# Designing a minibinder against a cupin protein

The target was a cupin domain-containing protein from Bacillota.

Target sequence: MNFFPTPVQLPPTRMDDVYNTKNITDFGATPLVLNIEKATKQNNTFRTVLWTGENLQLTLMNIKPGEEIGLELHSDVDQFIRLESGQGLVQMGDTRERLDFFRVVEAGDSIIIPAGKWHNLKNIGNESITLYSIYAPPEHPFGTVHATKAIADAAEHYKK

Starting binder sequence: DLKEEIEELIDELEELYDEAKENGVLPIVIQVVEEVIDALKGKKKKSDDDDGGYNMKQLIKTAKSIITIVKDHIKDAREKKKQ

Co-folded model of the target and the binder:
């Protein structure tokens, strides 16, 4: 195997500024490199959209003990979730009345949710679940920030 | 026998459900216990609805994990009462 190319010197700048700012905002459809584990673990909001492009959207979530994302369905959106901390129960099903897919999930696990599948993630641990989620295509408005689940729930009502 | 194991899990979870309620465990955890009990009861009734036993084994594995988690919540709730 002959694959020792000349090393590429990446810019010394990691996106440490992202992690040190108190107001993370949606970077839009710009080139971006970040430590996603660090960004995810430092997020204290229920939902913060971090990057929105044409074909996918990256969000960060923090689910407090005793809380949940909420039972929902996205008819035209596939969703990927990666837990970075905490412990939860993921539930999925073809109808909201029969969620027959049950799994305990923890840090390091990924959850893949097909479009049209009812799903929920419940925090059953003693610490916050921190996760990042990718929607394909985008699900939430550009720059969405929901400080709490109550704010997120109110926003869903308004969109109707 | 998976049916017998499911019965034992249901019995244990029903006892933990009552104990968790008595000790003020987080409502979402209590709700999860109830949902797992309902799922186990559904699989017992549909034993010939054969999805290969794999989904039943996964549900049993999930139920065992939930038992451990709920016992930890009850223990923590009891220790807080001693303070």
């Amino acid at each position: 195997m002959n694959f020792f190319p000349t090393p590429v010197q990446l810019p010394p700048t990691r996106m440490d500024d992202v992690y040190n700012t108190k107001n993370i905002t949606d970077f839009g459809a710009t080139p971006l490199v970040l430590n996603i584990e660090k960004a995810t673990k430092q997020n204290n909001t229920f939902r913060t959209v971090l990057w929105t492009g044409e074909n996918l959207q990256l969000t960060l979530m923090n689910i407090k003990p005793g809380e949940e994302i909420g039972l929902e369905l996205h008819s035209d959106v596939d969703q990927f979730i990666r837990l970075e901390s905490g412990q939860g129960l993921v539930q999925m099903g073809d109808t909201r009345e029969r969620l027959d897919f049950f799994r305990v999930v923890e840090a390091g696990d990924s959850i893949i949710i097909p479009a049209g599948k009812w799903h929920n993630l419940k925090n059953i641990g003693n610490e916050s679940i921190t996760l990042y989620s990718i929607y394909a295509p985008p699900e939430h408005p550009f720059g969405t920030v929901h400080a709490t689940k109550a704010i997120a729930d109110a926003a869903e009502h308004y969109k109707k | 026998d998976l049916k017998e194991e499911i019965e034992e899990l249901i019995d244990e979870l029903e006892e933990l459900y009552d104990e968790a309620k008595e000790n003020g465990v987080l409502p979402i955890v209590i709700q999860v216990v109830e949902e797992v009990i309902d799922a186990l009861k559904g699989k017992k009734k549909k034993s010939d609805d054969d999805d290969g036993g794999y989904n039943m084994k996964q549900l049993i594995k999930t139920a065992k994990s939930i038992i451990t988690i709920v016992k930890d919540h009850i223990k923590d709730a009891r220790e807080k009462k001693k303070q």

Every structure and outcome here reflects a prediction model's view of the interface, with nothing measured in a lab.

1. I28M+Q58E+S65T was predicted to leave the complex about as stable as before, so the starting binder remained the incumbent. On the binder's second helix, M28 lay against the target's G66, E67, E68 and K122, just as isoleucine had. On helix 3, T65 kept serine's contact with target V104, and E58 added a salt bridge to target R103. That new charge pair came with no net benefit.

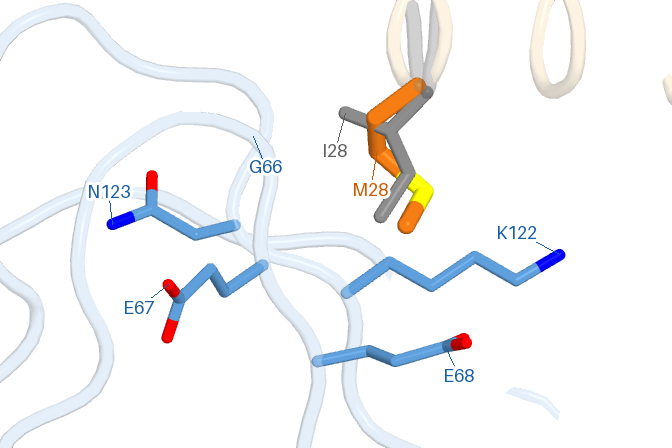
I28M beside target G66, E67, E68 and K122, with the old side chain in gray, the new one in orange and target residues in blue. Dashes in these pictures mark polar contacts in a single prediction; a bond that most other predictions lack is treated as absent in the text.

2. V29P+E35F+I69M+D76E was predicted to destabilize the complex severely and was dropped. The binder could not be placed reliably, leaving no new contacts to read. In the incumbent, E35 had hydrogen-bonded to target Q91 and paired with target K122, neither of which phenylalanine could do. Proline may also have distorted helix 2 where V29 had met target I124.

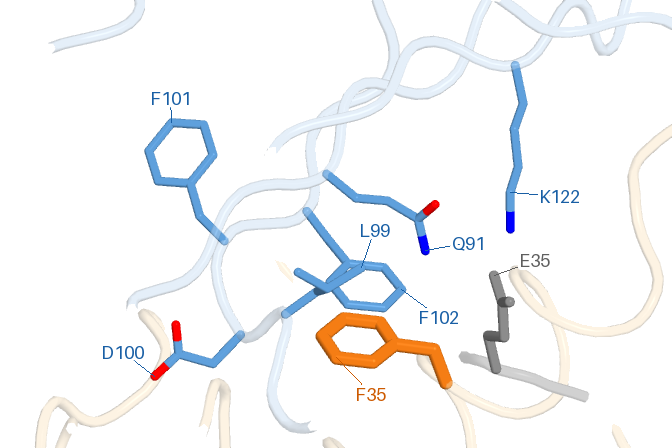
E35F, laid onto the earlier design's pose, near target Q91, F102 and K122.

3. With V36F+Q58N+H73F, the prediction was a far less stable complex. Binder F36 still met target F102, but the shorter N58 hardly reached target R103. On helix 3, F73 rested against target I124 and G125, giving up histidine's hydrogen bond to the I124 backbone. The extra nonpolar surface may have been a poor trade for those interactions.

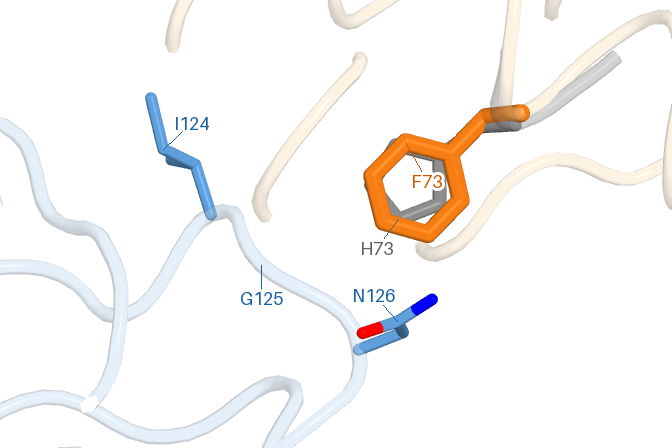
H73F next to target I124, G125 and N126.

4. Q31K+I69F was predicted to be strongly destabilizing. On helix 2, Q31 had only grazed target K122, and lysine now put a like charge beside it. On helix 3, F69 touched the same target residues as isoleucine (Q87, V104 and I124), while binder V32 lost contact with I124. Repulsion, crowding by the ring or both could have been responsible.

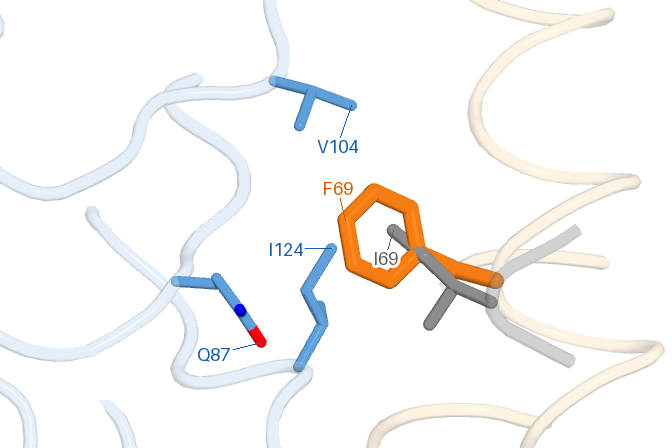
I69F among target Q87, V104 and I124.

5. T62V+S65Q was predicted to stabilize the complex, and this design became the incumbent. Both replacements sat on helix 3. Valine gave up threonine's hydrogen bond to the backbone of target F102 but stayed against that residue, and glutamine kept the contact with target V104. A fully nonpolar side chain may have suited F102, or the longer glutamine may have fitted V104 better. Neither was tested alone.

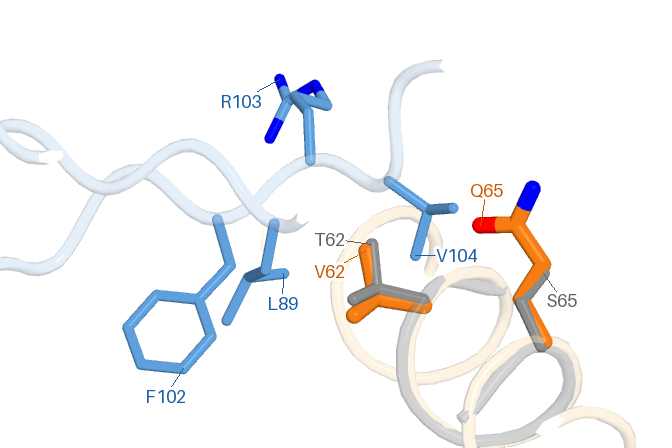
T62V+S65Q with target L89, F102, R103 and V104.

6. A large predicted destabilization followed I28W+I69F. Binder W28 kept target G66 but exchanged E67, E68 and K122 for N123 and I124, while F69 lost target Q87. Binder L26, V29 and V32 also lost their respective contacts with target P65, I124 and L89. The pattern suggested that the bulky rings had displaced their neighbors.

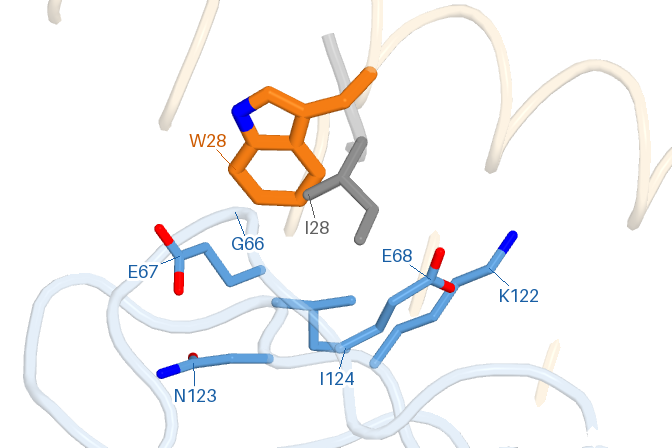
I28W near target G66, E68, K122, N123 and I124.

7. I28R+Q65F+D76T was predicted to destabilize the complex greatly. No dependable bound arrangement emerged, so contacts could not explain the result. In the incumbent, I28 had lain against the target's G66–E68 loop and K122, Q65 had met target V104, and D76 had brushed target N126. Arginine might have complemented the loop's glutamates, but that site also held the positive K122.

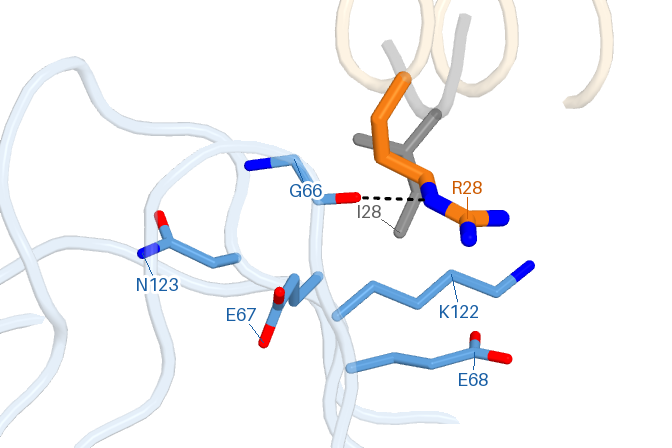
I28R beside target G66, E67, E68 and K122.

8. D1G+L26M+E35D+K43Y stabilized the predicted complex, and all four replacements were carried forward. The shorter D35 preserved glutamate's hydrogen bond to target Q91, salt bridge to K122 and contact with F102. In a binder loop, M26 reached target G66 as well as P65. Binder Y43 skimmed target D100, and G1 made no lasting contact. Elsewhere, binder A39 and L59 settled onto F102, and Q31 hydrogen-bonded to K122. Aspartate may have drawn the binder closer, though its contribution was not isolated.

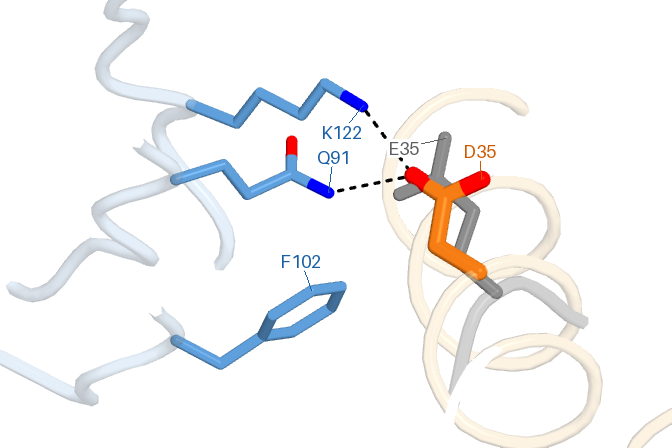
E35D with target Q91, F102 and K122.

9. G42I+I69V made little difference to predicted stability, and the incumbent stayed. On helix 2, I42 came just within reach of target R98, where glycine had made no consistent contact. The smaller V69 held target I124 but let go of Q87, suggesting that this last contact was dispensable.

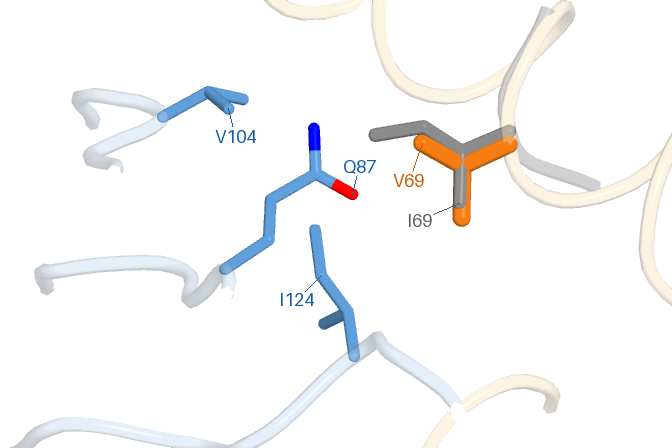
I69V among target Q87, V104 and I124.

10. D35N+A39Q+Y43F was predicted to destabilize the complex sharply. Binder N35 and Q39 both still touched target F102, but asparagine lost the hydrogen bond to target Q91 and the salt bridge to K122. Binder F43 lost tyrosine's faint contact with target D100, and L59 and V62 came away from target F102 and R103, respectively. Since asparagine nearly matched aspartate in size, the missing charge was a plausible cause.

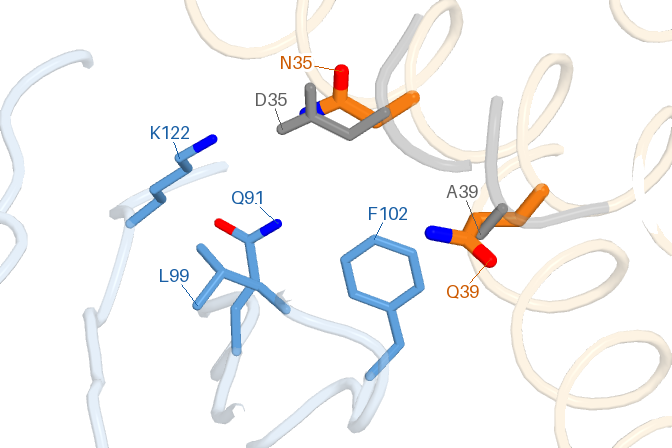
D35N+A39Q near target Q91, L99, F102 and K122.

11. Predicted stability held roughly level with Q31E+G42I+Q58E, which was not kept. Binder E31 and E58 turned hydrogen bonds with target K122 and R103 into salt bridges, although E31 also sat near the negative target E68. Binder I42 only grazed target R98. Repulsion and the cost of stripping water from charges may have offset the new pairings.

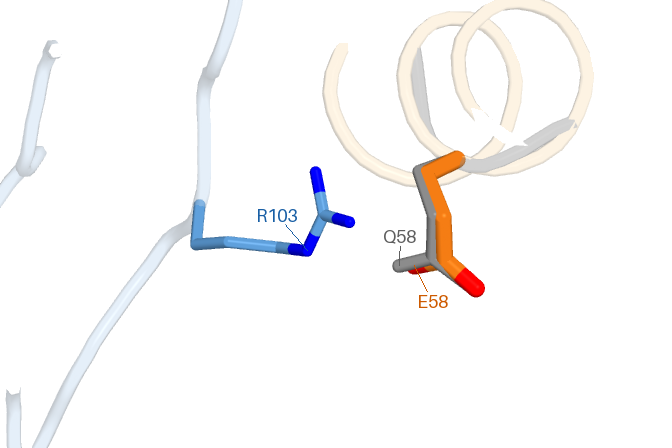
Q58E beside target R103.

12. V29I+G42I+L59M was predicted to stabilize the complex and took over as the incumbent. Binder I29 and M59 kept their predecessors' target partners, I124 and F102. This time I42 rested against target R98, while binder Y43 lay on target D100 and hydrogen-bonded to its backbone. Binder V62 and I69 eased away from target R103 and I124. G42I had appeared in two neutral designs, so any benefit from it probably depended on the accompanying replacements.

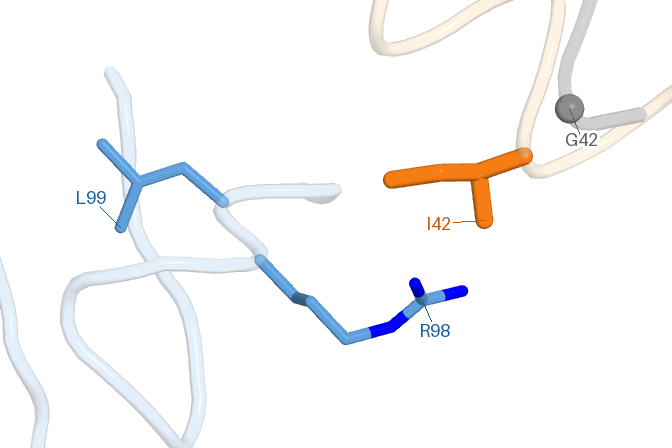
G42I next to target R98 and L99.

13. Q31E+A39Q was predicted to neither stabilize nor destabilize the complex appreciably, leaving the incumbent in place. Binder E31 again paired with target K122 while approaching the like-charged E68. Binder Q39 reached target D100 as well as F102, but Y43 lost its hold on D100, so gains and losses may have canceled. The tolerance of A39Q here made it a less likely cause of the decline in design 10.

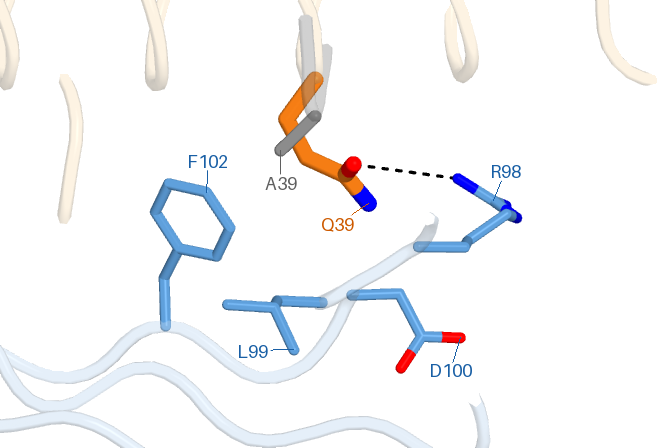
A39Q with target R98, L99, D100 and F102.

14. For M59Y+I69H, the prediction was a destabilized complex, and the design was set aside. Binder Y59 kept target F102 and took over the hydrogen bond to the target's D100 backbone, while binder Y43 and I42 lost D100 and R98. Binder H69 sat closer to target Q87 and I124 than isoleucine had. Tyrosine may have displaced useful neighbors, or a polar ring may have fitted poorly beside I124.

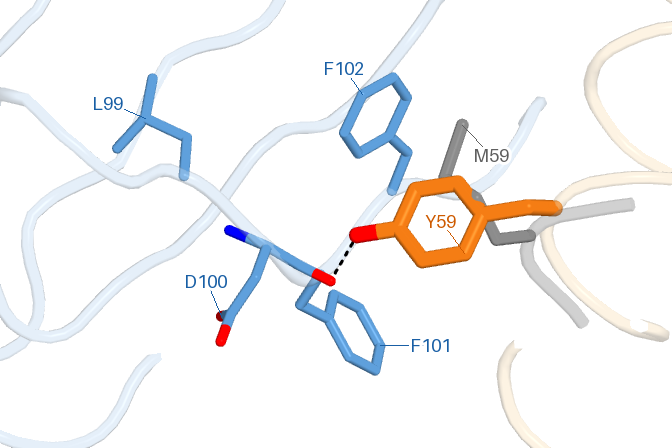
M59Y near target L99, D100, F101 and F102.

15. A39G+I42V left predicted stability essentially unchanged and was not adopted. Trimming these helix 2 side chains loosened their contacts with target F102 and R98. Meanwhile binder D35, V62 and I69 closed in on target Q91, R103 and I124, respectively, which may have compensated.

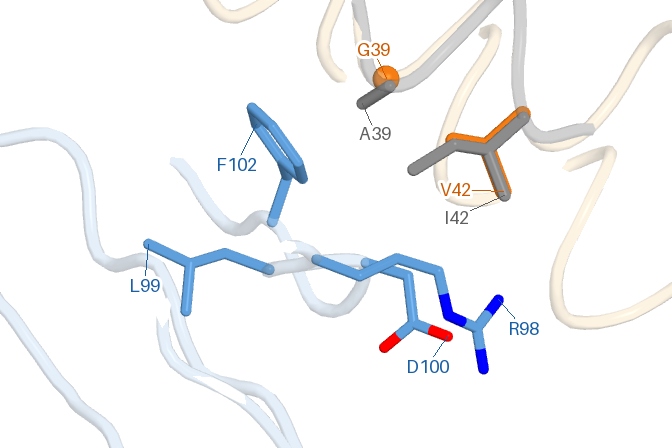
A39G+I42V beside target R98, L99, D100 and F102.

The best overall was design 12, carrying D1G+L26M+V29I+E35D+G42I+K43Y+L59M+T62V+S65Q. It was predicted to form a far more stable complex than the starting binder, with a confidently modelled interface.

Final binder sequence: GLKEEIEELIDELEELYDEAKENGVMPIIIQVVEDVIDALKIYKKKSDDDDGGYNMKQMIKVAKQIITIVKDHIKDAREKKKQ

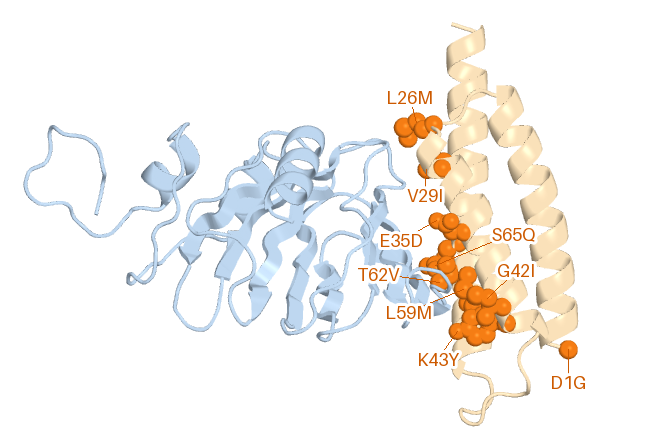
The whole final complex, with the target in pale blue, the binder in pale orange and side chains that differ from the start as orange spheres.

The predictions favored two helices covering the target's nonpolar patch with small or medium nonpolar side chains. Binder V36, A39, M59 and V62 surrounded target F102, I29 and V32 covered target I124, and I66, alongside the polar Q65, met target V104. At the edges, binder M26 and I28 lay along the target's P65–E68 loop, while I42 and Y43 engaged target R98 and D100.

Among polar contacts, the predictions favored an acid at binder position 35, reaching target Q91 and K122. Every incumbent also retained H73, which hydrogen-bonded to the target's I124 backbone in the final complex.

Designs fared worse when they removed that acid, put tryptophan or arginine at binder position 28, put phenylalanine, histidine or methionine at 69, or set a lysine beside target K122. Extra salt bridges from binder positions 31 and 58 brought no predicted gain. Because replacements always came in groups, the recurring patterns at 35 and 69 offered the firmest guidance on what to avoid.